User: What surface does this 82-residue minibinder cover on its target, a DUF1266 domain-containing protein from Burkholderiaceae?

Target: MSGPVYFVACKNMKKVDREAVLSDPDYDETRYVVTKSSPDCPSMTEGMEKDAMYQFDESNWYRVADRWWAYVDWVVKLSNLVGLDGDIPEQDSTVAFRDIFRYARNNYGTYGPVVSKKLADDFALWDERARTLGDEDFYYYYGMVRDMFEMAAEGGACWLQSW

Starting binder: MSFFEEFLERLQEAYNNRDREAFREALEYFLEENGFDSEDDFIDFLNSEDGAEEFFDLLFDLFRFDDEFKDFFFDLMDDFFP

Modelled complex:
Amino acid sequence: MSGPVYFVACKNMKKVDREAVLSDPDYDETRYVVTKSSPDCPSMTEGMEKDAMYQFDESNWYRVADRWWAYVDWVVKLSNLVGLDGDIPEQDSTVAFRDIFRYARNNYGTYGPVVSKKLADDFALWDERARTLGDEDFYYYYGMVRDMFEMAAEGGACWLQSW
Amino acid sequence: MSFFEEFLERLQEAYNNRDREAFREALEYFLEENGFDSEDDFIDFLNSEDGAEEFFDLLFDLFRFDDEFKDFFFDLMDDFFP
Repeated sequence: MSGPVYFVACKNMKKVDREAVLSDPDYDETRYVVTKSSPDCPSMTEGMEKDAMYQFDESNWYRVADRWWAYVDWVVKLSNLVGLDGDIPEQDSTVAFRDIFRYARNNYGTYGPVVSKKLADDFALWDERARTLGDEDFYYYYGMVRDMFEMAAEGGACWLQSW
Repeated sequence: MSFFEEFLERLQEAYNNRDREAFREALEYFLEENGFDSEDDFIDFLNSEDGAEEFFDLLFDLFRFDDEFKDFFFDLMDDFFP
């Protein structure tokens, strides 16, 4: 039974020896992330090495929607905010929140620290406009996703965690 | 053409015609024939299937341009995955 949509973000992650970690009898998968890249969006994992494992001690869960289709609707509202007029933006687009729009197509992969910093900056730039739309539900989740990318921007990552 | 590709074409055509009954029937048939027990099973399938991008692109367009059909889609999801 699915419920709310959660992302996990971490900060200050450190690359570790994947083989050594997986062979440790005390391995706790909740303290590690493995880079999961998308061929169509290679910049998404910038700041992380392909297939590498990272350890983190600090993380948070971010509830970004009540149901997955509500998250899609939130992304649509975000696209309306920035005036996205066409299809999902291409990888070389300068549209604000580009990598959120591209990621939402498959809800898969890891946001590395570089793209997370860019997204955090986009959220800061658009915050006043988002707030003054008067859509309280939209702005609530705007804050959740903003906080998520702010955390991941501090040498971390974030990713979809289905619960 | 795969079963999933036929499904997407039926959904796209139904949406293009604003045919709610055809849309419901296509989605219901697909869910029943694949035996999905939960929305997580459906989402996991979409994330693993080639062409899942086309399904999302359809929803992205539908949600942007037709609030009444969006509400209908939300009602369908609540019906199928209570």

Reply: Binder helices 3, 4 and 5 cover a helical face bearing target W68, W69, V72, D73 and V76, flanked by loop residues R67 and R105. All structures and binding outcomes here are computed rather than measured, and may be mistaken.

User: Binder I43, in helix 3, rests against target W68. Would the I43→L variant bind more weakly than the starting design, or more strongly?

Reply: Probably neither; the prediction is roughly equal. Leucine keeps the W68 contact and reaches target W163, suggesting that either branched hydrocarbon fits. The start remains the working design.

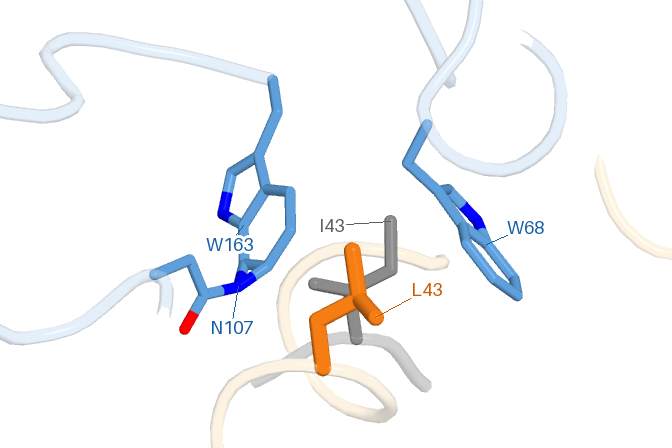
I43→L, with the old side chain gray, the new one orange, and target W68, N107 and W163 blue. Here and below, any dashes link polar atoms that lie close in one sampled model; the text goes by what most predictions agree on, which may be fewer bonds.

User: In helix 4, binder F63 contacts target V72, D73 and V76. Following F63→Y, how does binding compare?

Reply: It is predicted to be far worse. No reliable bound arrangement emerges, so the cause is uncertain, but tyrosine's hydroxyl may be hard to accommodate beside the valines.

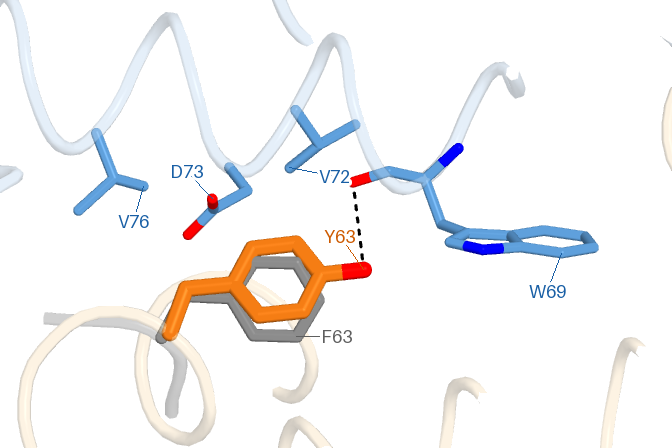
F63→Y beside target W69, V72, D73 and V76.

User: Binder S38 is a loop residue with no lasting target contact. After S38→P, how well does it bind?

Reply: Much less well, the predictions say. Proline makes no steady contact either. Binder L46 gains target W68, but neighboring binder E39 loses target S2, W69 and its R67 salt bridge. A stiffened loop may misplace the start of helix 3.

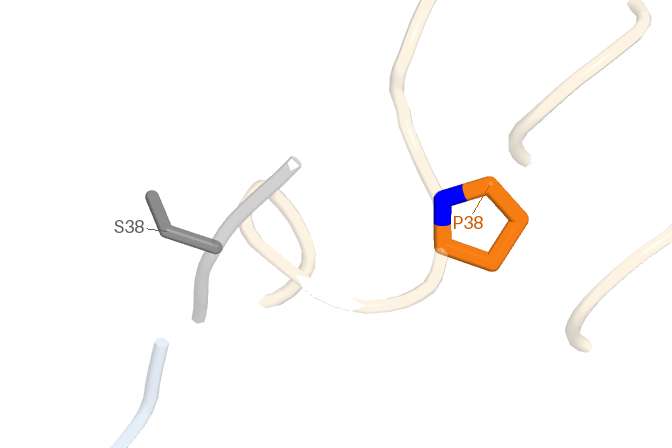
S38→P, with the old binder laid onto the new pose.

User: Back at binder F63, against target V72, D73 and V76, does F63→S make the binder stickier?

Reply: No, it is modelled as far less sticky. Serine only grazes target D73, and the binder shifts, meeting target Y108 and W163 while its E39 loses contacts. Serine is probably too small and polar to replace the ring.

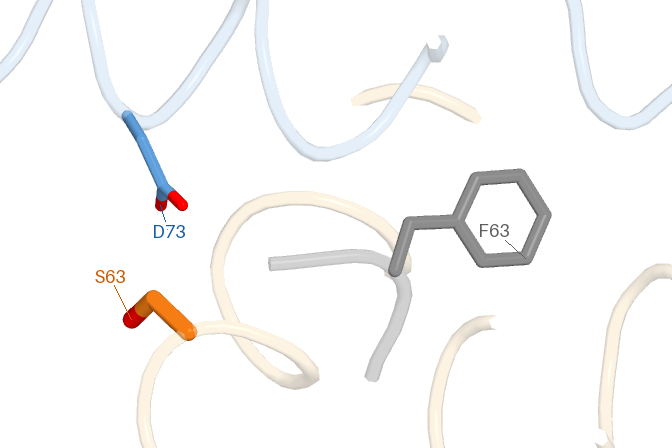
F63→S near target D73, with the old binder overlaid on the new pose.

User: Binder D78, in helix 5, forms a salt bridge with target R67. If the working design acquires D78→L, which way would binding move?

Reply: Sharply downward, by prediction, with no dependable placement of the binder. Leucine cannot pair with arginine's positive charge, which plausibly explains the loss.

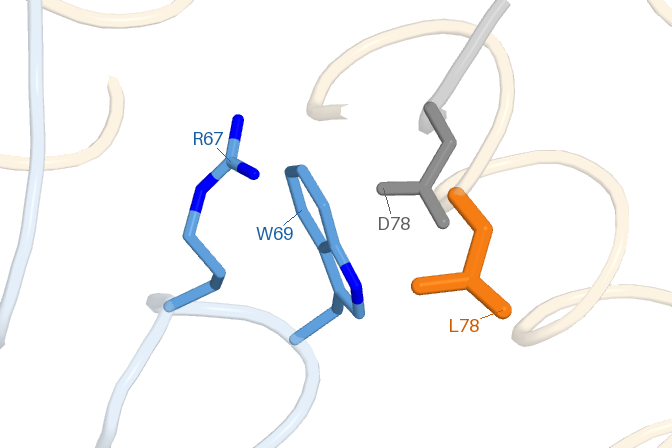
D78→L laid onto the earlier pose, beside target R67 and W69.

User: Binder R64, in helix 4, touches target V76 and hydrogen-bonds to the backbone of target L84 and G86. Would R64→K weaken or strengthen binding?

Reply: Stronger binding is predicted, and this variant becomes the working design. On the target, lysine keeps V76 and the L84 bond, lies against D85, and trades the G86 bond for hydrogen bonds to S79 and N80. Its compact charged tip may fit this polar rim better.

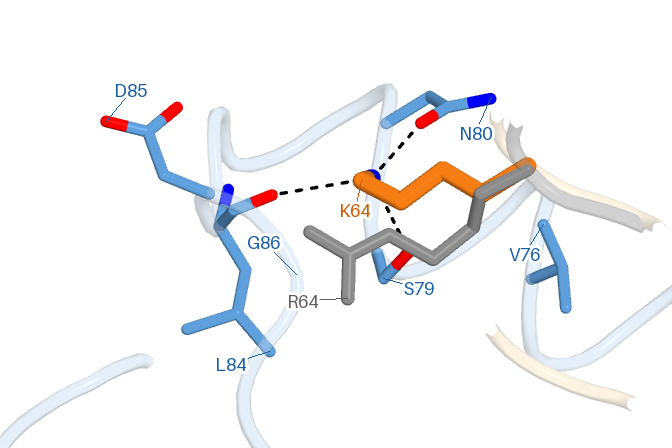
R64→K among target V76, S79, N80, L84, D85 and G86.

User: With K64 in place, this trial revisits binder F63, the ring by target V72, D73 and V76. How does F63→Y compare with the working design?

Reply: Its computed binding is far worse, again without a trustworthy pose. The apparent intolerance of a hydroxyl holds with either neighbor at position 64.

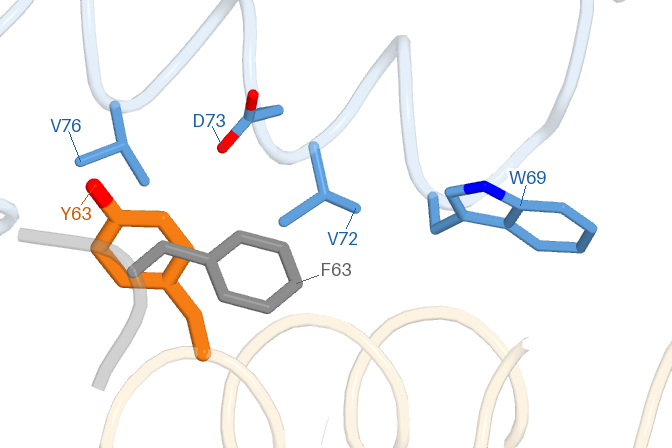
F63→Y with target W69, V72, D73 and V76.

User: Binder F56, in helix 4, now lies against target W68, V72 and R105. How well does the binder hold after F56→L?

Reply: It is expected to hold far less well. Leucine retains only R105, and binder E53 loses its salt bridge to that arginine. The smaller side chain seems unable to span the patch.

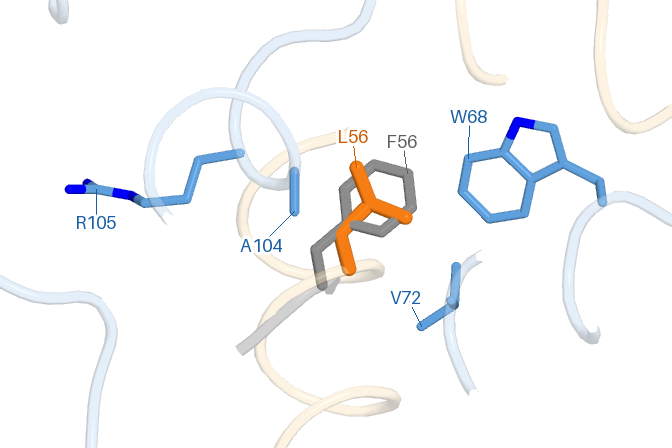
F56→L beside target W68, V72, A104 and R105.

User: In helix 5, binder F74 touches target W69 and D73. Does F74→H make it stickier?

Reply: No, less sticky in the predictions. Histidine keeps W69 but loses D73, and other contacts rearrange. A smaller, more polar ring probably covers this surface less well.

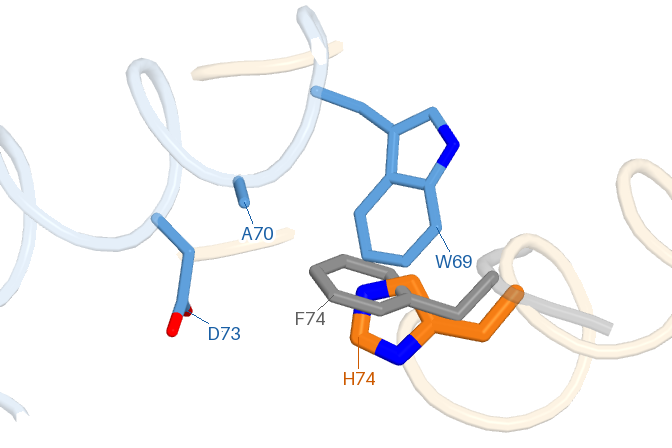
F74→H near target W69, A70 and D73.

User: Binder F60, in helix 4, sits over target V75, V76 and S79. Where would F60→Q move binding?

Reply: Steeply downward, according to the predictions, which yield no convincing complex. A polar amide is presumably a poor partner for the valines.

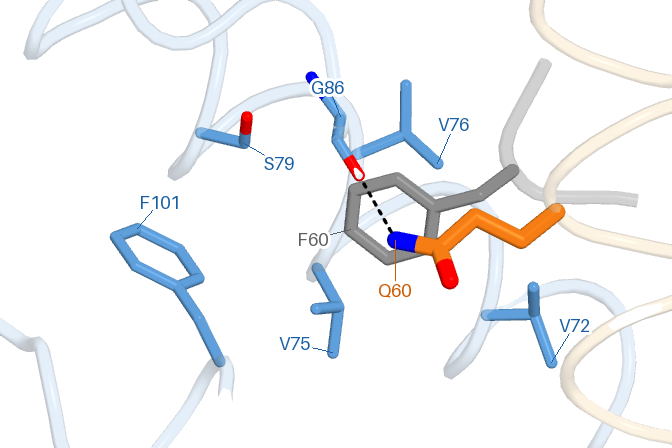
F60→Q with target V72, V75, V76, S79 and F101.

User: Returning to binder F56, which spans target W68, V72 and R105, would F56→N bind more weakly or more strongly?

Reply: More weakly, as modelled. Asparagine touches R105 and hydrogen-bonds to its backbone, but gives up W68 and V72, and binder E53's salt bridge goes too. Lost ring packing could explain both substitutions here, with the new bond perhaps making this drop milder than leucine's.

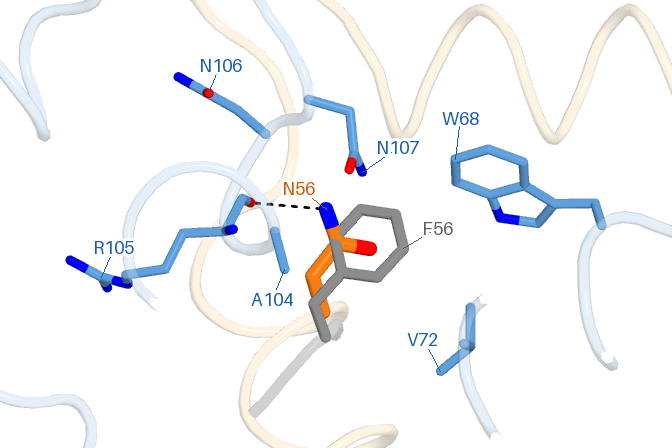
F56→N among target W68, V72, A104 and R105.

User: And at binder F60, over target V75, V76 and S79, how does binding compare following F60→I?

Reply: It is predicted to be worse than the working design. Isoleucine keeps V76 and meets target R105, but loses V75 and S79. Since the drop is smaller than with glutamine, hydrophobicity seems to help, with the ring's reach mattering too.

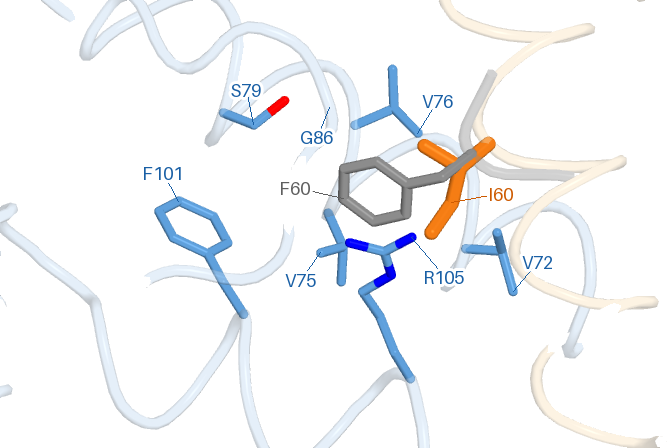
F60→I beside target V75, V76, S79 and R105.

User: Binder E54, early in helix 4, has no consistent target contact. After E54→P, how well does it bind?

Reply: Better than before, by prediction, so P54 joins K64 in the working design. Proline has no steady contact itself, but binder N47 gains a hydrogen bond to target W68, binder E49 meets target Y108, and binder F56 reaches target V75. Binder E53 loses its salt bridge and F63 leaves target V76. Proline often suits a helix's first turn and may settle the preceding loop, though the contacts do not establish that.

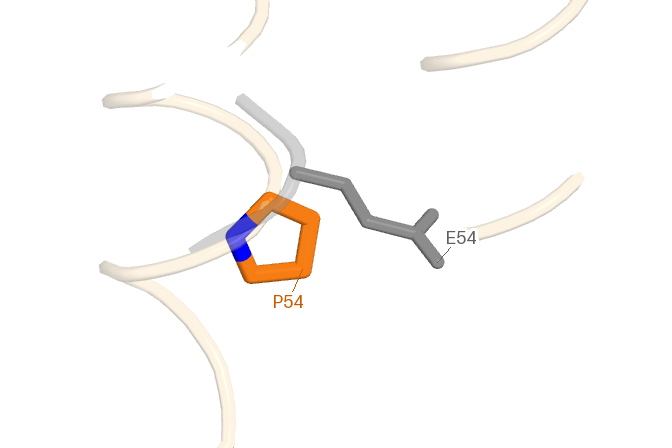
E54→P, with the old binder superimposed on the new pose.

User: Binder S48, in that loop, just brushes target N107. Does S48→N make the binder stickier?

Reply: No, it is computed to be less sticky. Asparagine only skims target K36, N106 and Y108. Despite gains elsewhere, binder N47, E49 and F56 lose their links to target W68, Y108 and V72, respectively, suggesting a disturbed loop.

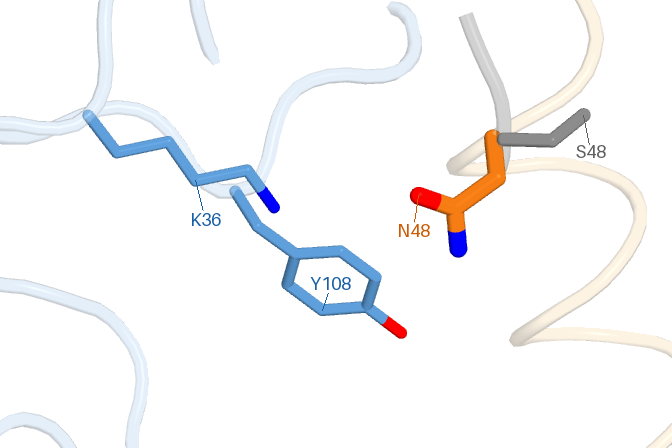
S48→N near target K36 and Y108.

User: Binder L59, in helix 4, lightly touches target W68, W69 and V72. If the working design acquires L59→F, which way would binding go?

Reply: Downward, in the predictions. The ring settles against W68, and binder E53 regains its salt bridge to target R105, while binder D57 loses packing there. These contacts do not clearly explain the decline.

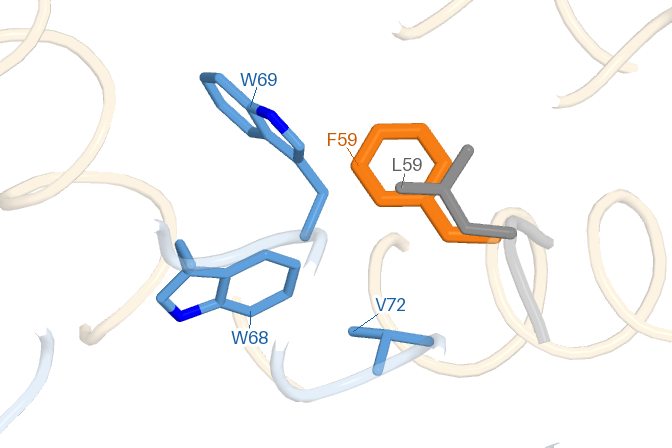
L59→F beside target W68, W69 and V72.

User: Which design comes out best overall?

Reply: The one carrying R64→K and E54→P, predicted to bind far better than the start, with a confidently modelled interface.

Final binder: MSFFEEFLERLQEAYNNRDREAFREALEYFLEENGFDSEDDFIDFLNSEDGAEPFFDLLFDLFKFDDEFKDFFFDLMDDFFP

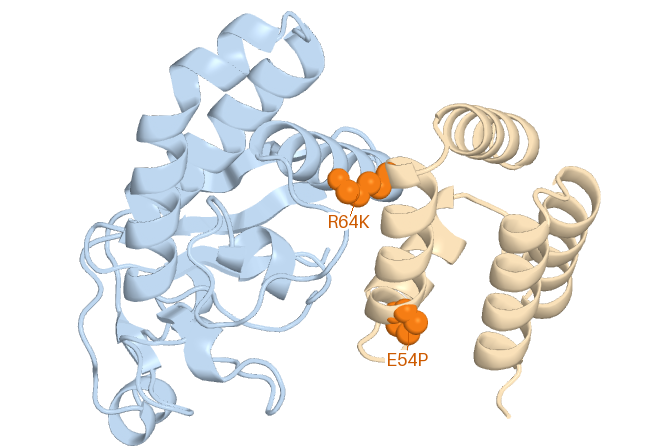
The final complex, with the target pale blue, the binder pale orange, and the R64→K and E54→P side chains as orange spheres.

User: What does this target want from a binder?

Reply: The predictions favor a hydrophobic center with polar edges. Binder phenylalanines 56, 60, 63 and 74 cover the target's tryptophans and valines, while position 43 accepts isoleucine or leucine. At the edges, they favor lysine at binder 64 for target S79, N80 and L84, and aspartate at binder 78 for target R67. Binder E39, D57 and K70 also form salt bridges, though no trial tests them.

In the supporting structure, they favor proline at binder 54 and the existing serines at 38 and 48. They argue against smaller or more polar replacements for those phenylalanines, even tyrosine at 63, and against a bulky ring at 59, leucine at 78 or proline at 38.